# Reading a nanobody interface one swap at a time: an MmcQ/YjbR family protein as target

The target is an MmcQ/YjbR family DNA-binding protein from Alphaproteobacteria, possibly one domain of the full protein.

Target sequence: MVTEGAFRTAVLSLPHVTEAPHFDRLAYRRRIIFASLAADGASANLLLPAQRQLELIARFPQALQRVANKWGSRGWTSVNLKAVELGDIEYLLKIAFEHAA

Starting nanobody sequence: QVQLVESGGGSVQAGGSLRLSCAASGVLSGIDIMGWFRQAPGKQREFVAAINLDDGKTYYADSVKGRFTITRDNAKNTMYLQMDSLKPEDTAVYYCNAAQYYPDRYSVSYWGQGTQVTVSS

This is the structural model for those sequences.
């Protein structure tokens, strides 16, 4: 389980990442928004490379799923923060962060 | 390219109502959400309300829930914000925004010029 605070700490530890409101969510930007946090702190969205998305979902099948619209097939992936460990979030965040270079 | 034009701002006494309009012109390719933000003097711009253009789902900041209603007219490419039970703390410049809810490196965000809303006690 990853708390809202642990997620925020992990994503903001990455170089040059800023936090700002994005409609009803908190969004995390490098050059582009690559992550966001739901208002209730229970889930996050990550922009993963499309070519890696299915393998990563298969690796974390209880926690990851495509966002359920056309943006999901372009890499947007929902993460259930109650179903992952901090090390897994740090791993996934690094992938999304590198993708947003 | 998208251009957004706000209208409907003005002055009203507390408890009153105003209706803001945002007319969009141009091609909304890649845009799936439109909404309102506001900025009071000395404060950061904050989210007010939004509507998803694909499924019609609406979103509201807690401070306006039950008082503000966002709607749109697809035929006119126009979004409306009905503001009821206005309070002095609603005083701000209101900005229309059109964007992608799930952005990528090709995403753009469009902003209107802003319209002043002033609520007197």

Every structure here, and every gain, loss or tie, is a computed estimate, not a measurement.

## 1. N97P + R105S

Both swaps fall in CDR3 of the nanobody, whose residues are numbered sequentially along the chain. Together they are expected to hurt, and by a large margin, so the starting design remains the incumbent. In that design, the binder's N97 makes only marginal contact with the target's F23, while R105 lies against the target's I32. Proline removes N97's polar side chain, and serine replaces a long, charged side chain with a short, neutral one. The mutant has no reliably predicted placement, so its new contacts cannot be compared with the old. Nor can the loss be assigned to either swap, since the two were made together.

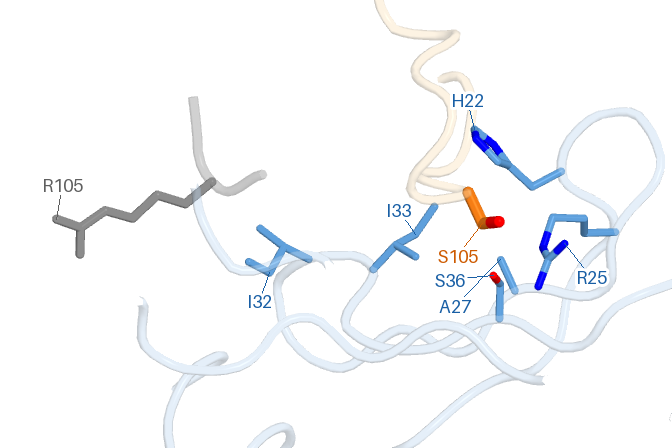
R105S laid onto the earlier design's pose, with the old side chain in gray, the new one in orange and target residues H22, R25, A27, I32, I33 and S36 in blue. These views use one predicted model apiece and draw its polar contacts as dashes; the text goes by what most predictions agree on, which may be fewer bonds.

## 2. Y101W

This single swap in CDR3 comes out far behind in the prediction, and the starting design stays the incumbent. The binder's Y101 is a busy residue: its backbone hydrogen-bonds to the target's H22, and its side chain lies against F23, D24 and R25 and hydrogen-bonds to D24. Tryptophan keeps an aromatic ring but is bulkier and has no hydroxyl. The model gives no trustworthy pose for the mutant, so what replaces those contacts is unknown. One likely reason for the drop is that the larger ring does not fit the space tyrosine fills.

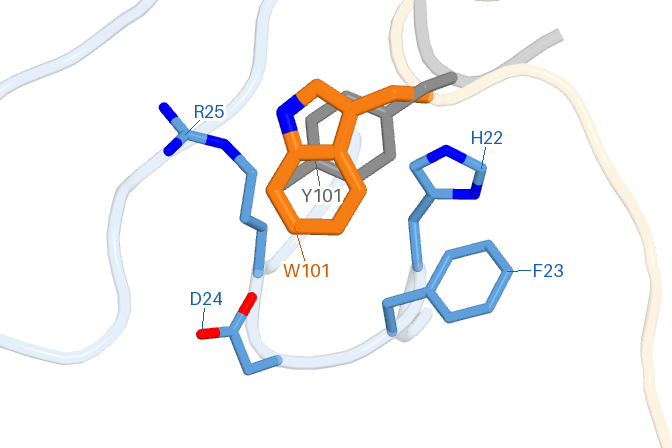
Y101W, drawn with target residues H22, F23, D24 and R25.

## 3. Y106D

Near the end of CDR3, a large aromatic residue gives way to a small, negatively charged one. The mutant is computed to be favorable, a plain improvement, and becomes the new incumbent. Position 106 has no lasting contact with the target either before or after the swap. The only listed change is elsewhere: the binder's P103 no longer rests against the target's H22, which would not by itself suggest a gain. The contacts therefore leave this result unexplained.

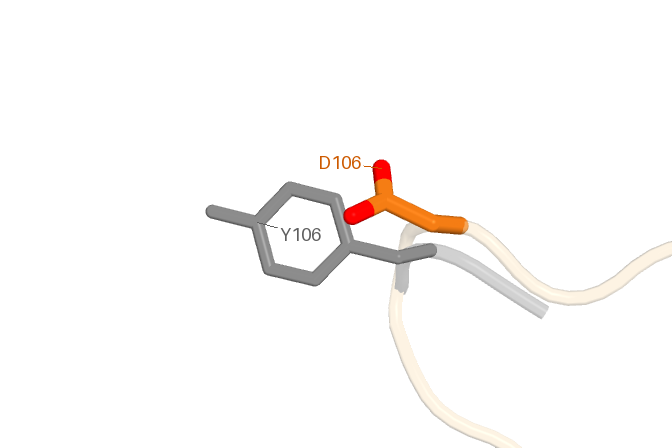
Y106D, with no target residue close enough to be drawn.

## 4. Q100N

Predicted affinity is higher for this CDR3 mutant, again by a plain margin, and N100 is carried forward in the incumbent. Asparagine has the same amide group as glutamine on a shorter side chain. The binder's backbone at position 100 hydrogen-bonds to the target's H22 before the swap and still does so after it. That makes sense, because a backbone bond does not directly depend on which side chain is present. It shows how the swap can be tolerated, but not why it should help; the listed contacts do not settle that.

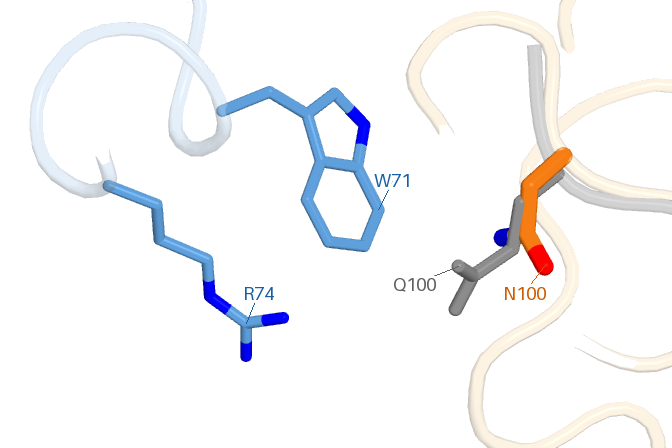
Q100N, drawn with target residues W71 and R74.

## 5. A99P + Y101N

These two CDR3 swaps, made together, are expected to hurt badly, and the incumbent is unchanged. Before them, the binder's A99 sits against the target's F23, and Y101 makes its backbone bond to H22 while its side chain engages F23, D24 and R25. Afterwards the prediction offers no dependable pose to read. Asparagine is polar but much smaller than tyrosine and has no ring, so it probably cannot cover the same surface. How much of the loss belongs to A99P remains open.

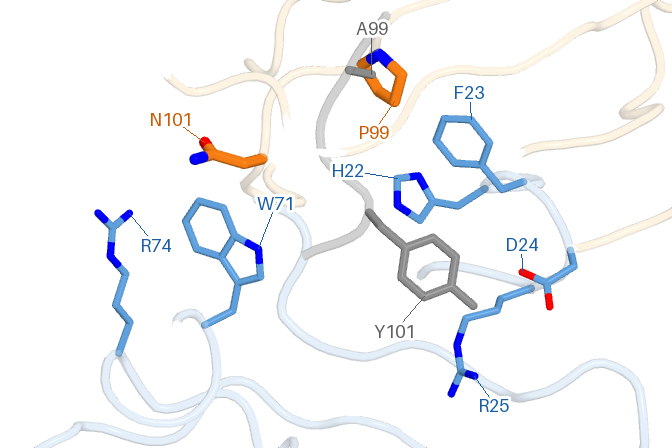
A99P + Y101N laid onto the earlier design's pose, drawn with target residues H22, F23, D24, R25, W71 and R74.

## 6. D32M

In CDR1, a short, negatively charged side chain is exchanged for a longer, greasy one. The mutant falls far behind the incumbent in the prediction and is dropped. The binder's D32 both hydrogen-bonds to the target's W71 and lies against it. No confident arrangement emerges for M32, so its own contacts are unknown. A reasonable inference is that methionine, though large enough to touch a tryptophan, cannot make up for the lost hydrogen bond.

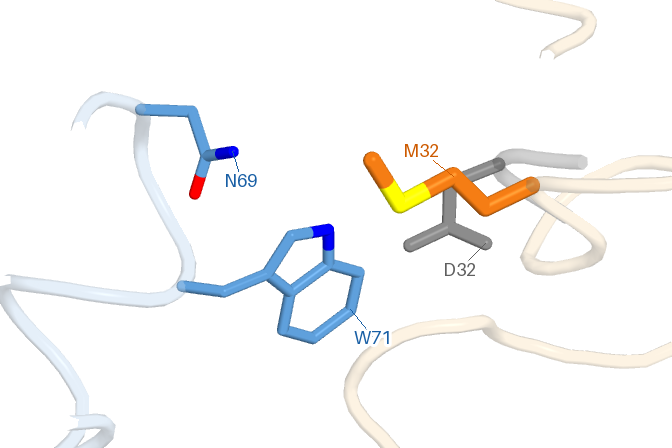
D32M, drawn with target residues N69 and W71.

## 7. P103A

Trimming this CDR3 proline to alanine is computed to be strongly unfavorable, so P103 stays in the incumbent. There, the binder's P103 nestles against the target's H22, I33 and W76, and its backbone hydrogen-bonds to W76. In the mutant, A103 only grazes I33 and W76, and the backbone bond is gone. The neighboring D104 gains contact with W71, which evidently does not compensate in the prediction. Alanine's smaller side chain probably leaves part of this surface uncovered.

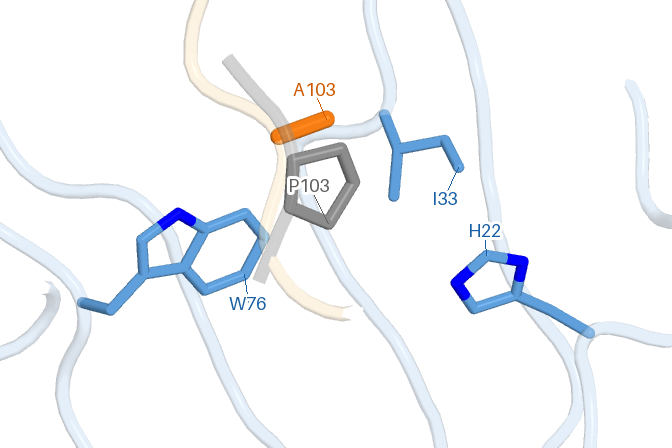
P103A, drawn with target residues H22, I33 and W76.

## 8. N97L

Here a polar CDR3 residue becomes a greasy one of similar size. Predicted affinity is lower, by a plain rather than a large margin, and the incumbent keeps N97. The contacts alone would suggest the opposite: N97 has only a slight touch on the target's F23, whereas L97 lies firmly against it. More contact with an aromatic residue is often welcome, yet the prediction does not reward it here. Nothing in the listed contacts says why, and the cost may lie outside them.

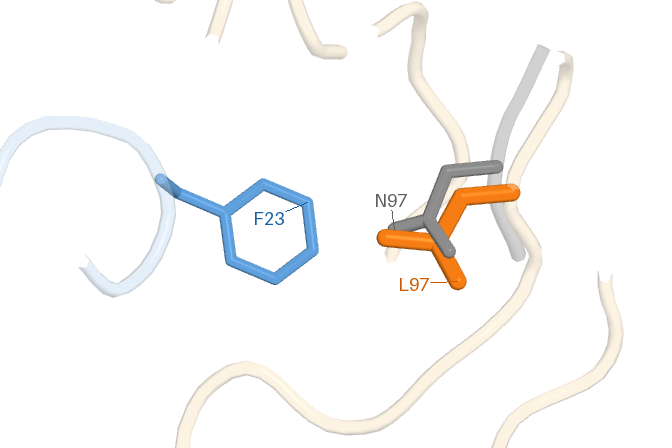
N97L, drawn with target residue F23.

## 9. Y59H + R105E

One swap is in CDR2 and the other in CDR3. The pair comes out ahead in the prediction by a plain margin, and both changes enter the incumbent. The binder's Y59 lies against the target's D24; H59 keeps that contact and adds a hydrogen bond to D24. At the other site, the binder's R105 sits near the target's R31, positive facing positive, whereas E105 forms a salt bridge with it. Y101 loses its packing against D24 but keeps its hydrogen bond there. Replacing repulsion with attraction at R31 is a likely contributor, but the two swaps were not separated, so neither can claim the gain.

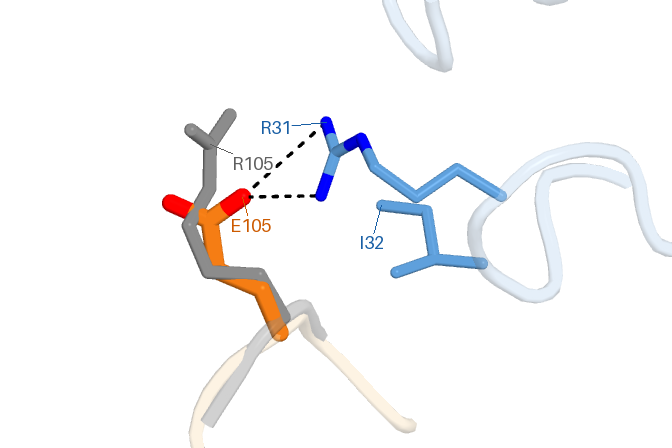
R105E, drawn with target residues R31 and I32.

## 10. D32G + D104I

This mutant removes two negative charges from the binder, one in CDR1 and one in CDR3. It is expected to hurt by a large margin, and the incumbent stands. D32 loses both its hydrogen bond to the target's W71 and its contact with that ring, as G32 has no steady contact at all. D104 gives up a salt bridge with the target's R74, though I104 does rest against W71 and R74.

Other contacts shift too. N97 gains F23, Y101 gains H22, and E105 trades its salt bridge with R31 for a backbone hydrogen bond to the same residue. N100 loses its backbone bond to H22, and P103 loses its contact with H22. The lost charge pairing with arginines probably matters, but the shares of the two swaps cannot be told apart.

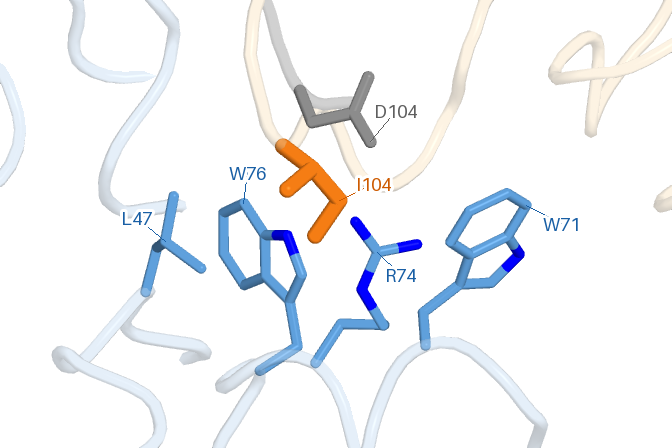
D104I, drawn with target residues L47, W71, R74 and W76.

## 11. S29D

A small polar residue in CDR1 becomes a negatively charged one. The prediction calls this mutant about even with the incumbent, which is kept. Neither S29 nor D29 has a steady contact with the target. With no partner in reach, an added charge has little obvious means of helping or hurting, which fits the neutral result.

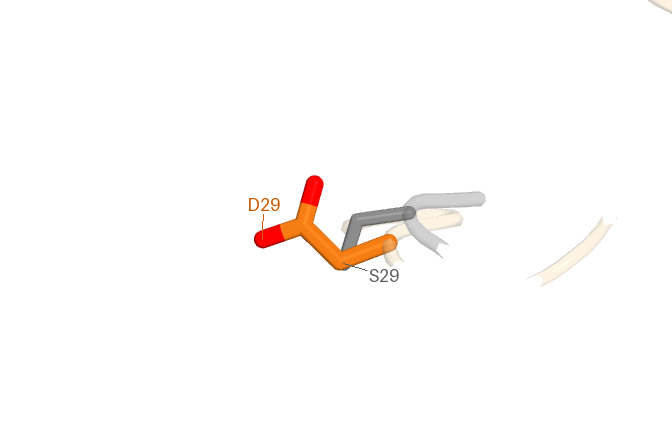
S29D, with no target residue close enough to be drawn.

## 12. Y101L

Returning to position 101 in CDR3, this mutant is predicted to bind far more weakly, and the incumbent retains its tyrosine. L101 preserves the backbone hydrogen bond to the target's H22 but loses the side-chain contacts with F23 and R25 and the hydrogen bond to D24. Nearby, Y102 picks up a hydrogen bond to N45 and packing against it, while P103 loses both its backbone bond to W76 and its contact with that ring. Leucine is greasy but has neither ring nor hydroxyl, so the backbone bond alone is probably not enough.

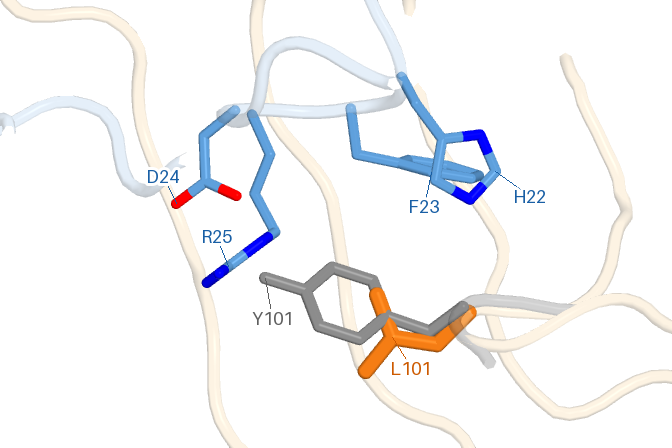
Y101L, drawn with target residues H22, F23, D24 and R25.

## 13. P103G

Glycine takes away the side chain at this CDR3 position entirely. The mutant is computed to be far worse than the incumbent, so P103 remains. This time the backbone hydrogen bond to the target's W76 survives, but the contacts with H22, I33 and W76 disappear. D104 again gains contact with W71, without rescuing the prediction. Since the bond is kept and the outcome is still poor, the proline's bulk against these target residues likely matters in its own right.

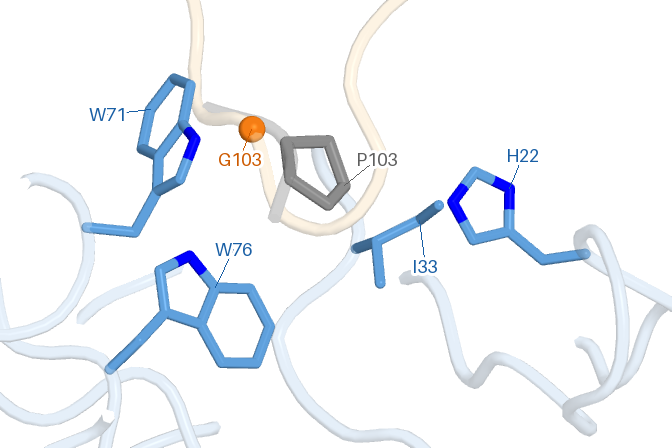
P103G, drawn with target residues H22, I33, W71 and W76.

## 14. Y102R

A CDR3 tyrosine is replaced by a long, positively charged arginine. The swap is expected to hurt severely, and the incumbent does not change. The binder's Y102 sits among the target's V67, W71 and W76, a largely greasy and aromatic patch. No well-supported pose is available for R102. Arginine can stack on aromatic rings, but its charge is probably a poorer match for this patch than tyrosine's ring.

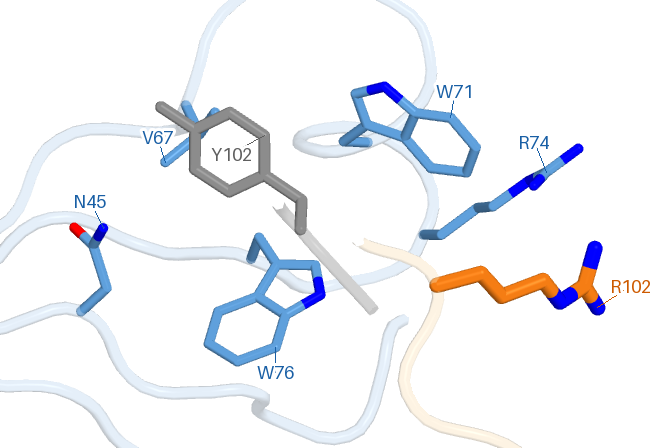
Y102R laid onto the earlier design's pose, drawn with target residues N45, V67, W71, R74 and W76.

## 15. N100Y + Y101G

Two neighboring CDR3 residues change at once: the first gains a large ring and the second loses one. The mutant lands far behind in the prediction, leaving the incumbent in place. Previously, both residues make backbone hydrogen bonds to the target's H22, and Y101's side chain also reaches F23, R25 and D24. The new pose is too uncertain to interpret. Glycine has no side chain with which to replace tyrosine's contacts, a probable part of the loss, but the effect of N100Y is not isolated.

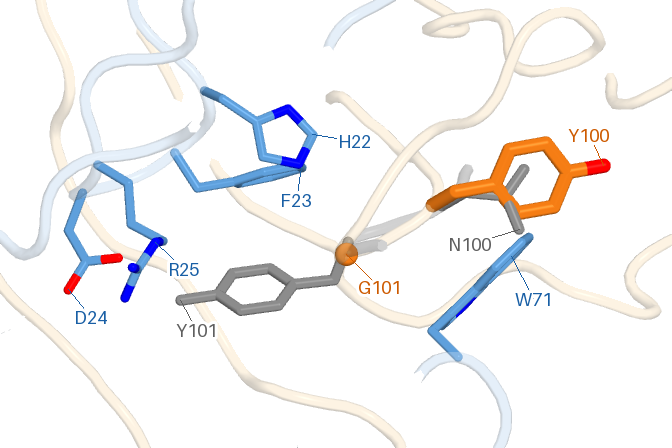
N100Y + Y101G, drawn with target residues H22, F23, D24, R25 and W71.

## 16. H59E

At this CDR2 position, predicted affinity is much lower with glutamate, and the incumbent keeps H59. Histidine touches the target's D24 and hydrogen-bonds to it. E59 still touches D24 but loses the bond and places one negative charge beside another. Two contacts appear elsewhere, Y101 against D24 and a backbone hydrogen bond from Y102 to W76, yet they do not offset the loss. Charge repulsion is the likeliest explanation.

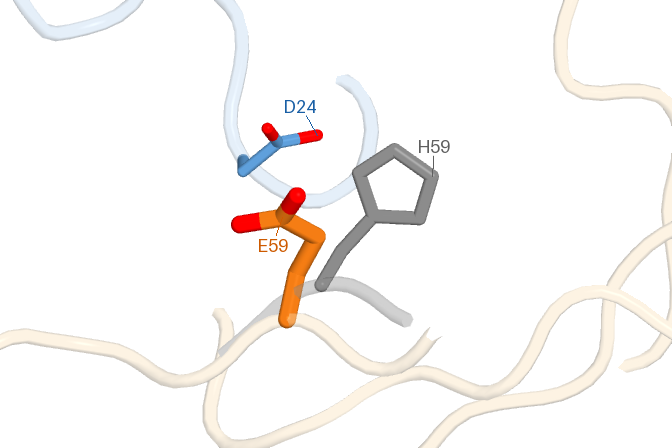
H59E, drawn with target residue D24.

## 17. Y101H

Histidine is aromatic and polar like tyrosine, but smaller. Even so, this CDR3 mutant comes out far behind in the prediction, and Y101 stays. The tyrosine's contacts are the familiar ones: a backbone bond to the target's H22, packing against F23 and R25, and a hydrogen bond to D24. No confident pose shows which of them H101 might keep. Its smaller ring may not span the same ground.

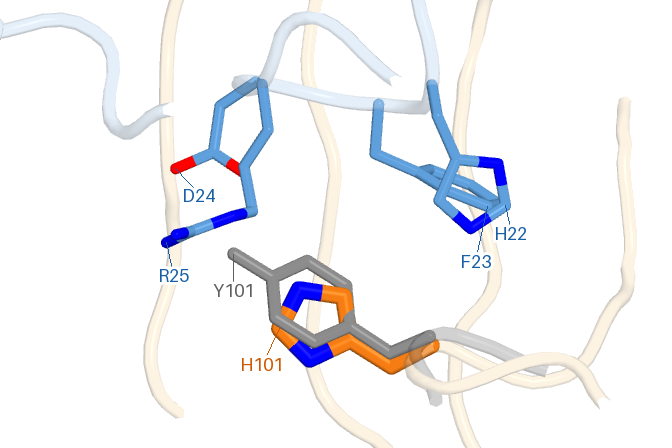
Y101H, drawn with target residues H22, F23, D24 and R25.

## The final design

The overall best is the incumbent that emerged from Y59H + R105E. It carries four changes from the start, Y59H, Q100N, R105E and Y106D, and its predicted affinity is far higher than the starting design's.

Final nanobody sequence: QVQLVESGGGSVQAGGSLRLSCAASGVLSGIDIMGWFRQAPGKQREFVAAINLDDGKTHYADSVKGRFTITRDNAKNTMYLQMDSLKPEDTAVYYCNAANYYPDEDSVSYWGQGTQVTVSS

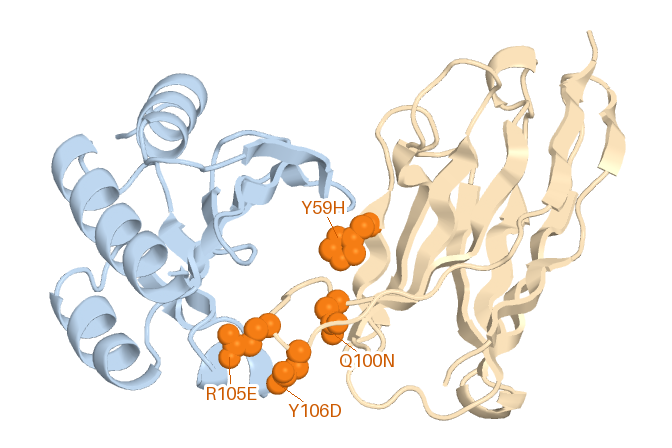
The whole final complex, with the target in pale blue, the binder in pale orange and the side chains that differ from the start as orange spheres.

## What this target wants from a binder

The predictions favor a CDR3 that keeps tyrosine at 101. Tryptophan, leucine and histidine each fail there alone, and asparagine and glycine fail in pairs, so neither a ring, nor grease, nor polarity seems sufficient by itself. They also favor an aromatic residue at 102, facing V67, W71 and W76, over a charged one, and proline at 103, where smaller residues lose contact with H22, I33 and W76.

Charge should complement the target. An acid at 105 can pair with R31 and one at 104 with R74, though both positions were tested only alongside other swaps. At 59, facing D24, histidine is favored over glutamate; its advantage over tyrosine is less certain, because that swap came with R105E. D32 appears valuable for its hydrogen bond to W71, and methionine does not replace it.

The target's F23 is also surrounded by the binder's I33, F37, F47 and A50, which were never varied, so their importance is only suggested by their contacts. Adding grease at 97 to reach F23 is not favored. Finally, Y106D and Q100N are predicted gains that the contacts do not explain, so they are better treated as observations than as rules.